The target is an Enterococcus protein, the Activator of Hsp90 ATPase homologue 1/2-like C-terminal domain-containing protein, or possibly one domain of it.

Target sequence: MTKIAVTVTHDFQLIPETIYQAWTQPEILKKWLFHDGELIQCDNHLEINGYFIFTDHRNGQDVQHIGHYLTLEKPNRLQFTWGVVDDLPASSLVTIDIQATPSGSQVTLIHQIDKQWETYVPQIKQSWAKMLQQIEDFIV

Starting binder sequence: MSEEEEETIDKLIDIASAAAGHDFSDSEREYLRRKLKKFIERHEVSKNFLKVILAYFKKNPRKLIKFLKKVIAEVDDD

Predicted structure:
């Protein structure tokens, strides 16, 4: 299958370790992940091939996200598969690169999706951009 | 298909049998095994992602019945 990459970049006034913790620690994930809802389940087995289950509750409905970790290179790189239970077996790959800058860090998020979903790229970009901004807004 | 993948499929069938409230017969298990194998091959589901699917349905066994109905429907639409 042909894959395409959706890339989002965000500059933080937070050091790379803080960003890495925001993506990996359940107590911090609950502060920012799924900004229009509530993270009501955060099972996170943080190890290579470890799985996660994140449940976004909103408007009386649950959307369950699952995946597993492929790369855990603290504090600079995190890579995992990402799927929605209702859309199984569809899954995608998310890579988060965290690079130190003089004022904090720059995060590059790369979401690799099947080309057949190319029309959703603007929505995917907007969703990740909002989530990256939520990290800055809610974990400082 | 590896032995590890076949074991994962059999564990999914065990969970489905428990969720359905009765022991599946050998023929029912073989039917589901064939459908799951075809589904996994069709969608190129990786070994490790299949383990994620198993981990999810261990914690959510009632939802597995709905998933298996989806599996059967998609395989039969070949």
């Amino acid at each position: 299958m042909t894959k395409i990459a959706v890339t989002v970049t965000h500059d933080f006034q937070l050091i790379p370790e803080t960003i890495y913790q925001a993506w990996t620690q359940p107590e911090i994930l609950k502060k920012w992940l799924f900004h229009d809802g509530e993270l009501i389940q955060c099972d996170n087995h943080l190890e290579i091939n470890g799985y996660f289950i994140f449940t976004d509750h909103r408007n009386g409905q649950d959307v369950q996200h699952i995946g597993h970790y492929l790369t855990l290179e603290k504090p600079n790189r995190l890579q995992f598969t990402w799927g929605v239970v209702d859309d199984l077996p569809a899954s995608s790959l998310v890579t988060i690169d965290i690079q130190a800058t003089p004022s904090g860090s720059q995060v590059t998020l790369i979401h690799q999706i099947d080309k057949q979903w190319e029309t959703y790229v603007p929505q995917i970009k907007q969703s990740w951009a909002k989530m990256l901004q939520q990290i800055e807004d809610f974990i400082v | 298909m590896s032995e590890e993948e076949e074991e994962t499929i059999d564990k999914l069938i065990d969970i489905a049998s428990a969720a359905a409230g009765h022991d599946f017969s050998d023929s029912e298990r073989e039917y589901l095994r064939r459908k799951l194998k075809k589904f996994i091959e069709r969608h190129e589901v990786s070994k490790n992602f299949l383990k994620v699917i198993l981990a999810y349905f261990k914690k959510n066994p009632r939802k597995l019945i709905k998933f298996l109905k989806k599996v059967i429907a998609e395989v039969d639409d070949d």

Every structure here, and every gain, loss or tie in binding, is computed rather than measured.

Problem: The starting binder is the first reference. What does the swap N48G, in its third helix, do?

Solution: The mutant is predicted to bind far more tightly. N48 hydrogen-bonded to target N49 and rested against target H68, whereas glycine only grazes H68. Binder F49 also leaves H68. Lost contacts do not explain a gain, but having no side chain here may let the helix settle more comfortably. This mutant becomes the reference.

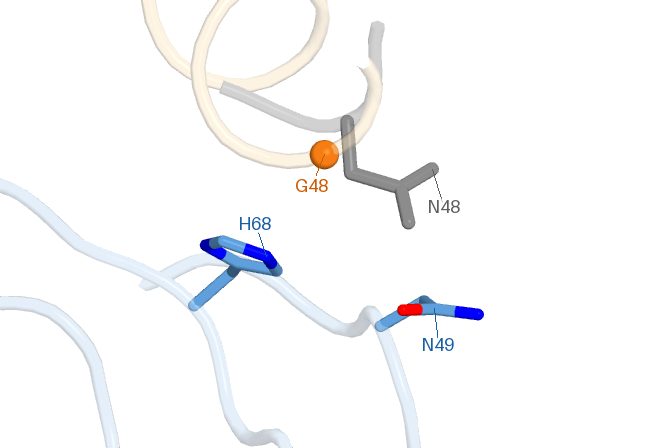
N48G near target N49 and H68, with the old side chain in gray, the new in orange and target residues in blue. Here and below, any dashes link polar atoms that lie close in one sampled model; the text goes by what most predictions agree on, which may be fewer bonds.

Problem: How does H43F + I53L + K63R + F67N compare?

Solution: It is far less likely to bind, by the model, and cannot be placed reliably. In the reference, binder H43 touches target P89, binder I53 and F67 touch target L88, and binder K63 hydrogen-bonds to target Q64. Polar N67 may be a poor partner for leucine, but no swap is tested alone.

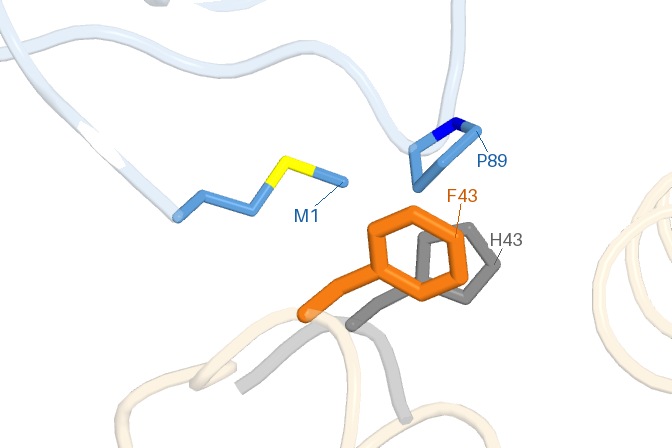
H43F with target M1 and P89.

Problem: What about E44G + I53V + K63R + F67Y?

Solution: Much weaker binding is predicted. The binder's V53 and Y67 still meet target L88, its R63 keeps the bond to target Q64, and loop position 44 loses only a faint touch on target M1. These contacts leave the drop unexplained.

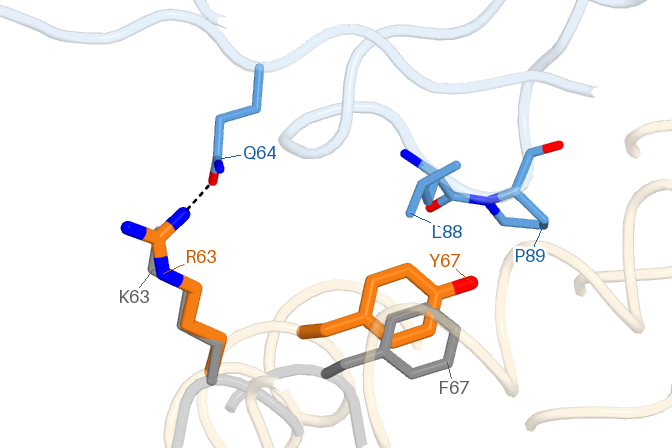
F67Y and K63R with target Q64, L88 and P89.

Problem: What follows from D10E + V45I + F49W + V52T?

Solution: This mutant is expected to be a stronger binder. In helix 3, W49 keeps phenylalanine's contacts with target I66, L88 and S91, reaches target T81 and G83, and hydrogen-bonds to the backbone of target P89. Tryptophan offers both a broader ring and an NH donor. Binder T52, similar in size to valine but bearing a hydroxyl, stays against target I66 and G67 and now hydrogen-bonds to H68. Binder I45 remains on P89, and E10 is off the interface. The new bonds plausibly help, although the four swaps share the credit. All enter the reference.

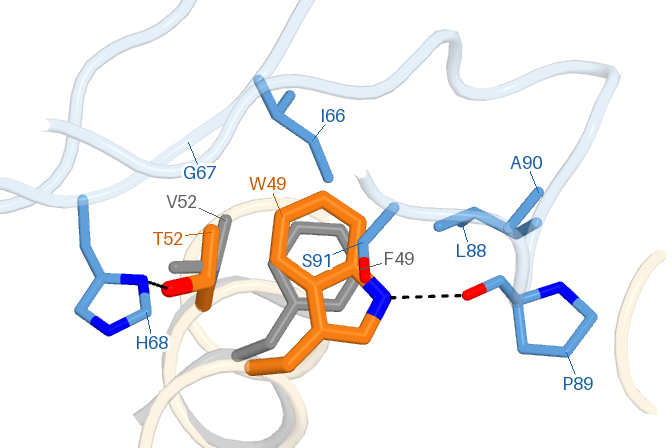
F49W and V52T with target I66, G67, H68 and L88 to S91.

Problem: How does helix 3 take G48T + W49S + I53L + F57Y?

Solution: The mutant is predicted to bind far more weakly. Small S49 gives up tryptophan's whole network, probably a major cost. Binder Y57 scarcely reaches target L88, though L53 holds on to it, and binder T52 loses its bond to target H68. Binder T48 gains a hydrogen bond to target N49, which is evidently not enough.

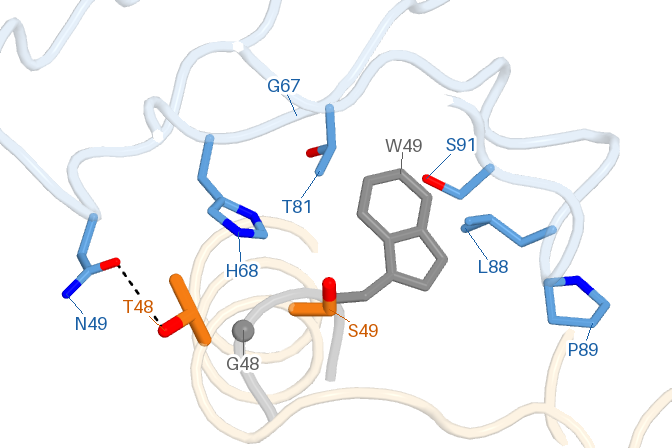
W49S and G48T with target N49, H68, T81, L88, P89 and S91.

Problem: What does H43K, in helix 2, do alone?

Solution: By the model, binding becomes much less likely. The histidine ring lay against target P89, while lysine only brushes target M1. Binder I45 also leaves P89, and binder W49 shifts from target I66 and T81 toward H68 and P89. The ring may help hold the whole binder in position.

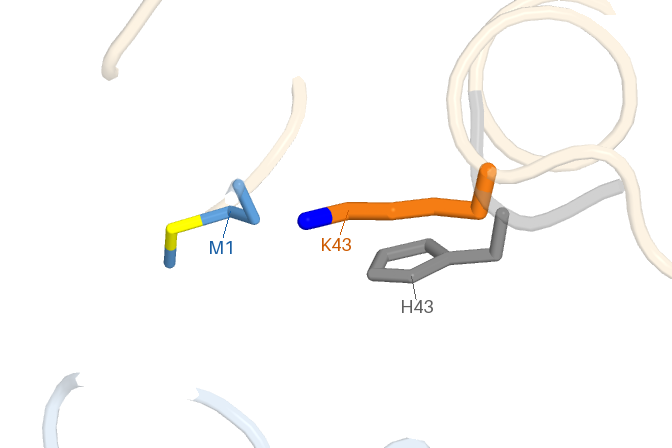
H43K near target M1, with the old binder laid onto the new pose.

Problem: And the neighbouring loop swap, E44R?

Solution: A far weaker binder is expected. E44 had only a glancing contact with target M1, R44 has no lasting contact, and binder W49 adds one with target H68. The charge reversal may matter, but the contacts do not show how.

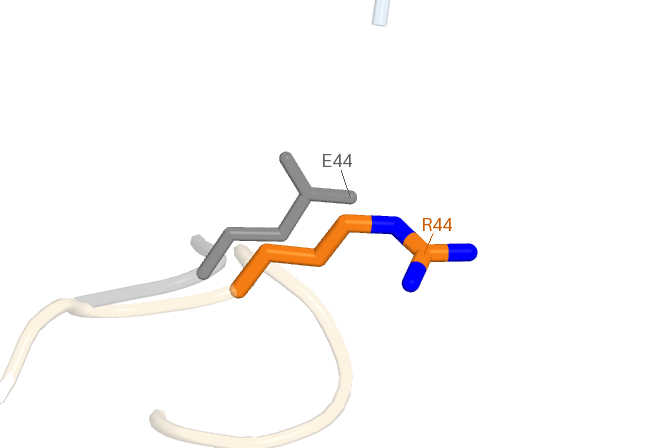
E44R, with the old binder laid onto the new pose and no target residue close enough to draw.

Problem: What comes of F39Y, in helix 2?

Solution: Predicted binding is about the same. Either ring lies against target P89, so the added hydroxyl seems to make little difference. The reference keeps F39.

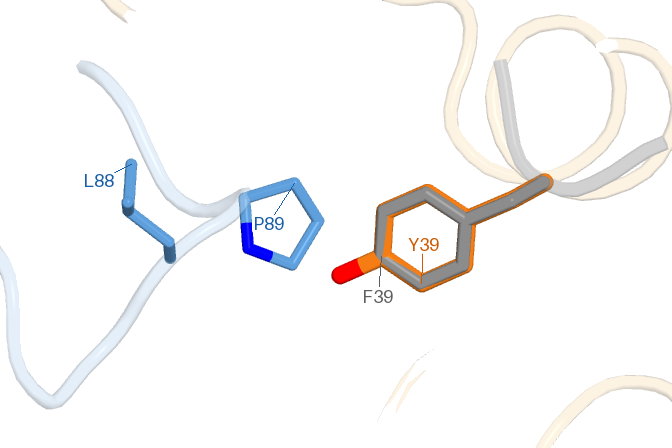
F39Y with target L88 and P89.

Problem: Where does G48S + T52Q + F57Q + K59H lead?

Solution: The model finds it far less likely to bind and gives no dependable complex. The swaps remove the threonine bonded to target H68, the ring on target L88 and the lysine that forms a salt bridge with target D43. Any of these could matter, as could the added side chain at binder position 48.

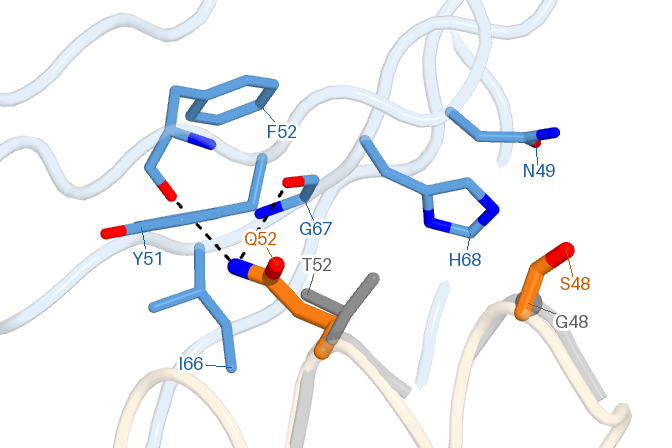
T52Q and G48S with target N49, Y51, I66, G67 and H68.

Problem: What is the effect of A18I + Y56A + N60H + V75I?

Solution: The mutant is predicted to bind more tightly. In helix 3, Y56 touched target I53, Q64, I66 and V85 and hydrogen-bonded to Q64, while alanine keeps only I66. In the following loop, however, H60 hydrogen-bonds to target Q41 and leans on Q64, which asparagine hardly reached. Binder F57, K59 and K63 gain contacts with target V85, I53 and Q64, respectively. Removing the bulky ring may let these neighbours close in, though I18 and I75, away from the target, could also contribute. All four swaps are carried into the reference.

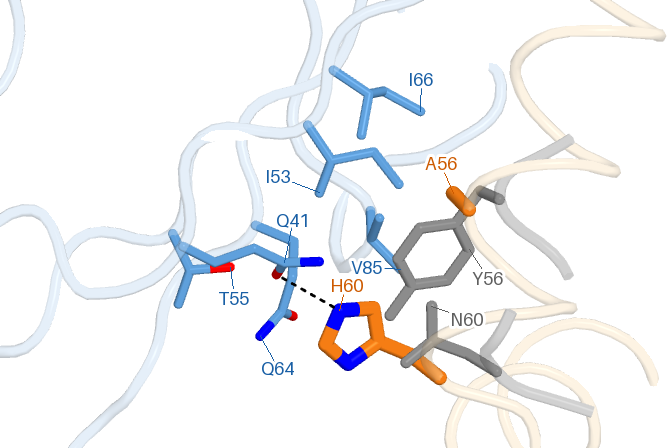
Y56A and N60H with target Q41, I53, Q64, I66 and V85.

Problem: How does F39Y + G48E + A56Y + F67Y fare?

Solution: It is expected to be a much weaker binder. Y56 recovers its old contacts, but binder F57 loses target V85, and binder H60 and K63 no longer nestle against target Q64. That fits the idea of crowding at position 56. Still, binder E48 now presses on target H68 and could also be responsible. Binder Y39 and Y67 retain their partners, target P89 and L88.

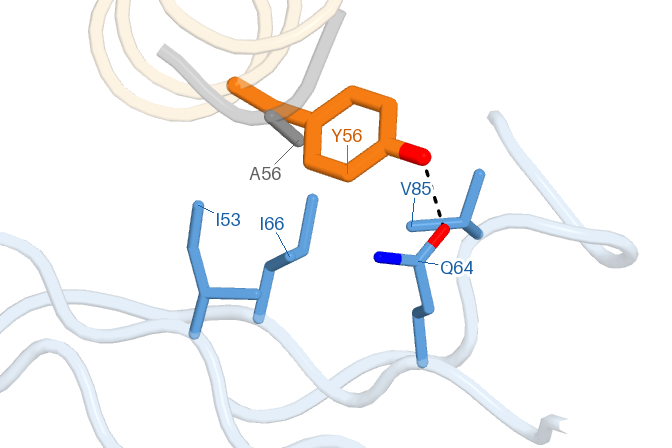
A56Y with target I53, Q64, I66 and V85.

Problem: What happens with F39I + T52M + A56P + F67W?

Solution: Binding is far less likely, by the model, and the binder's position is uncertain. Proline at 56 could distort helix 3, and methionine at 52 cannot reproduce threonine's bond to target H68. The rings facing target P89 and L88 change too, so the cause stays open.

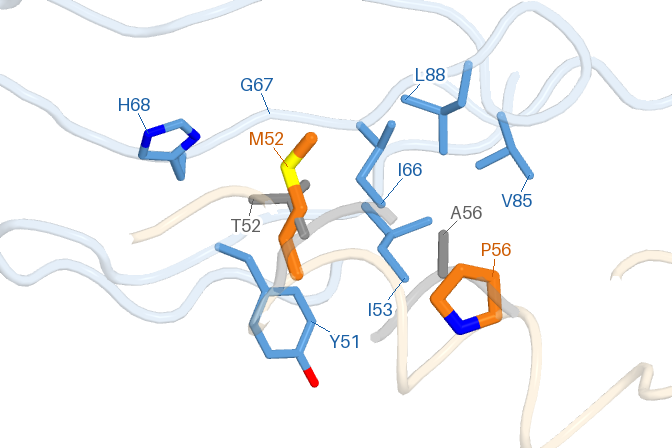
T52M and A56P with target Y51, I53, I66, G67 and H68.

Problem: What does reverting one loop residue, I45V, do?

Solution: The mutant is predicted to bind much more weakly. Valine, one carbon shorter, loses target P89, as does binder H43. Binder W49 slips off target I66 and T81, much as it did with H43K. Valine did reach P89 in the starting design, so the need for isoleucine may depend on the swaps made since.

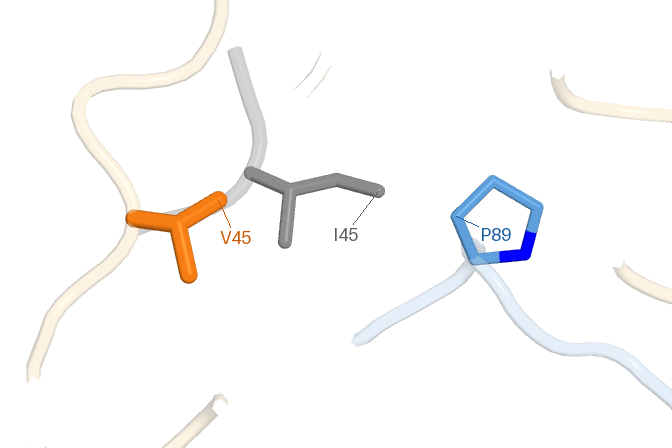
I45V with target P89.

Problem: How about F39Y + S46P + A56V + K63E?

Solution: A weaker binder is expected. In helix 4, K63 met target Q64 and V85 and formed a salt bridge with target D86. Glutamate instead puts like charges together, a likely penalty even though binder K66 takes over the bridge. Binder V56 adds target I53, but binder T52, F57 and H60 each lose a packing contact. Binder P46 gives up a light touch on target H68, and Y39 stays on target P89.

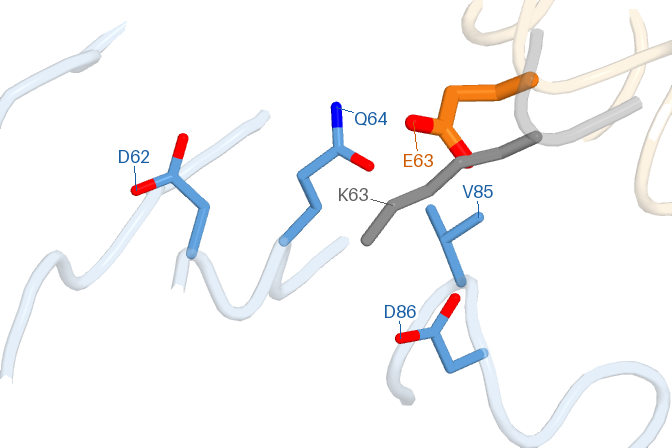
K63E with target D62, Q64, V85 and D86.

Problem: What results from I45V + T52V + F57Y + F67L?

Solution: Predicted binding is far weaker. Binder V52 still fits against target I66, G67 and H68 but cannot form the hydrogen bond, and binder V45 hardly reaches target P89. Binder Y57 and L67 preserve their contacts around target L88. Since I45V alone brings a large predicted loss, the other swaps cannot be judged.

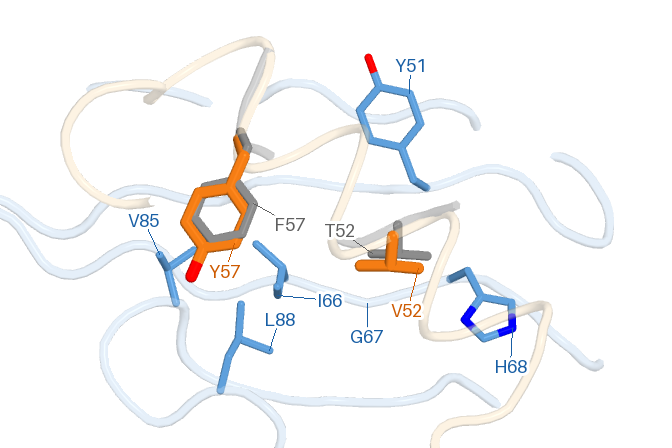
T52V and F57Y with target I66, G67, H68, V85 and L88.

Problem: How does H43K + T52L + A55V + A56R compare?

Solution: It is much less likely to bind, by the model, which settles on no trustworthy arrangement. H43K is already unfavourable alone. The other swaps enlarge three small helix 3 residues facing target Y51, I66 and G67, and may crowd that strand surface.

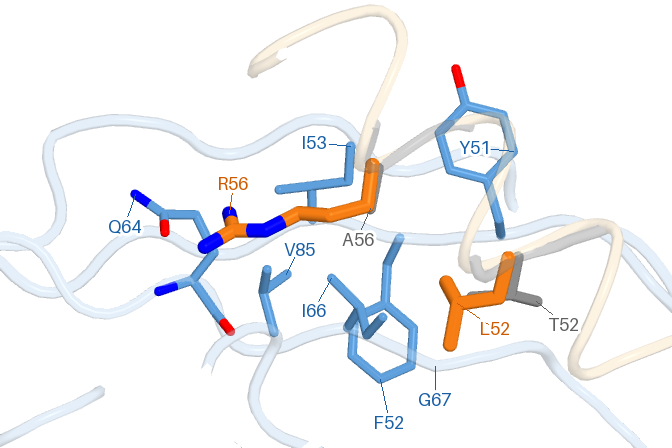
T52L and A56R with target Y51, I53, Q64 and I66, the mutant laid onto the earlier design's pose.

Problem: And H43F + G48F + T52Q + A55F?

Solution: This one is expected to be a far weaker binder, again without a reliable placement. Phenylalanines replace the glycine beside target H68, the alanine on target Y51 and the histidine on target P89, while glutamine lengthens binder position 52. Excess bulk is a plausible cause, though unconfirmed.

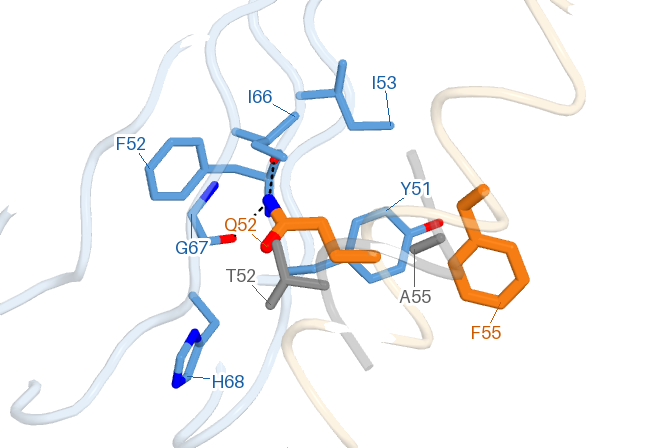
T52Q and A55F with target Y51, I53, I66, G67 and H68.

Problem: What does F57N + H60Q + K63R + K70E bring?

Solution: The mutant is predicted to bind far more weakly. Polar N57 loses target V85 and most of its hold on L88. Binder Q60 drops the bond to target Q41, and binder E70 drops lysine's bond to the backbone of target L88. Binder R63 keeps the bridge to target D86, but T52 loses its bond to target H68. The losses probably add up.

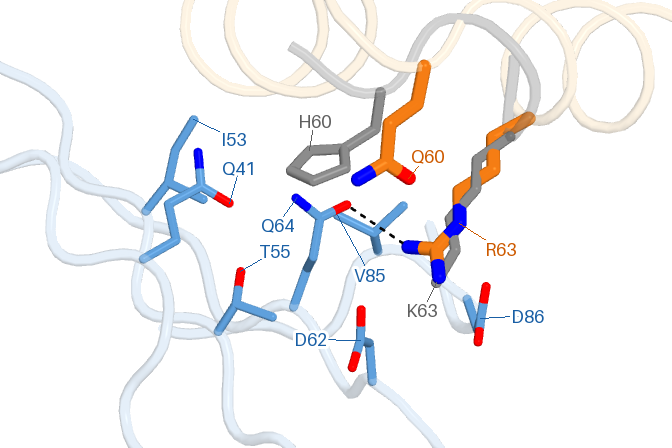
K63R and H60Q with target Q41, Q64, V85 and D86.

Problem: What is the outcome of F39Y + G48D + A55L + K70R?

Solution: By the model, it is far less likely to bind. The binder's Y39, L55 and R70 keep their contacts with target P89, Y51 and the L88 backbone, and its D48 lies against target H68. No lost contact explains the result, though added bulk at binder positions 48 and 55 is a reasonable suspect.

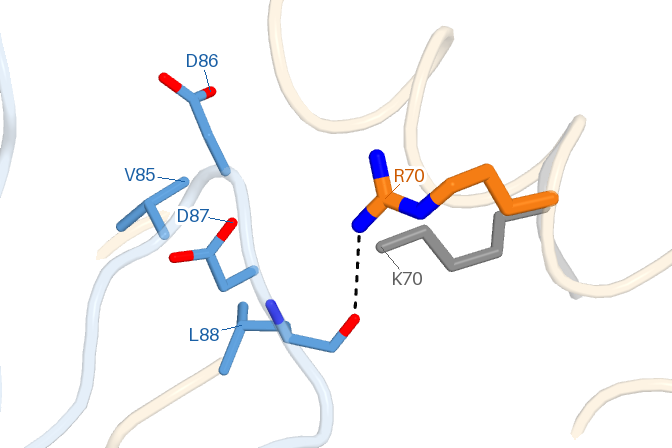
K70R with target V85, D86, D87 and L88.

The best design overall carries D10E + A18I + V45I + N48G + F49W + V52T + Y56A + N60H + V75I. It has a confidently modelled interface and is predicted to bind far more tightly than the start.

Final binder sequence: MSEEEEETIEKLIDIASIAAGHDFSDSEREYLRRKLKKFIERHEISKGWLKTILAAFKKHPRKLIKFLKKVIAEIDDD

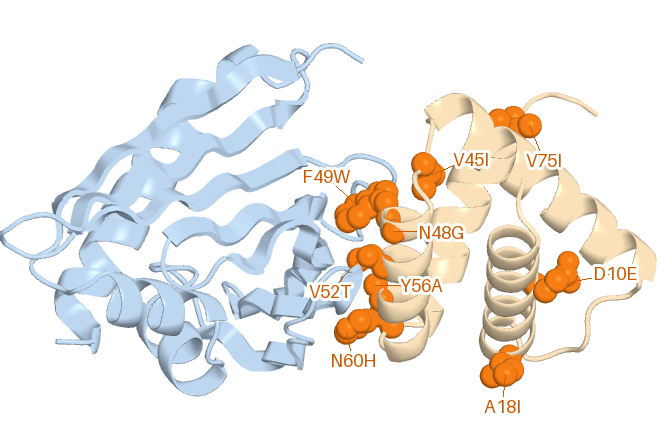
The final complex, with the target pale blue, the binder pale orange and side chains that differ from the start as orange spheres.

The predictions favor a binder that grips the target's L88 and P89 loop while laying a helix closely along the neighbouring strands. Binder F39, H43 and I45 surround target P89, and binder I53, F57 and F67 give target L88 nonpolar partners. Binder W49 spans loop and strands and hydrogen-bonds to the loop's backbone. Facing the strands, the favored side chains are small: glycine at 48, threonine at 52 to bond with target H68, and alanine at 55 and 56. Polar contacts complete the interface, with binder K59 paired to target D43, H60 to Q41, K63 to Q64 and D86, and K70 to the L88 backbone.

Single swaps give the firmest guidance: the predictions favor glycine over asparagine at binder position 48, tolerate tyrosine at 39, and disfavor lysine at 43, arginine at 44 and valine at 45 in the refined design. Combined swaps suggest also avoiding bulk against the strands, a small residue at 49, polar replacements for the rings on target L88, and negative charge beside target D86.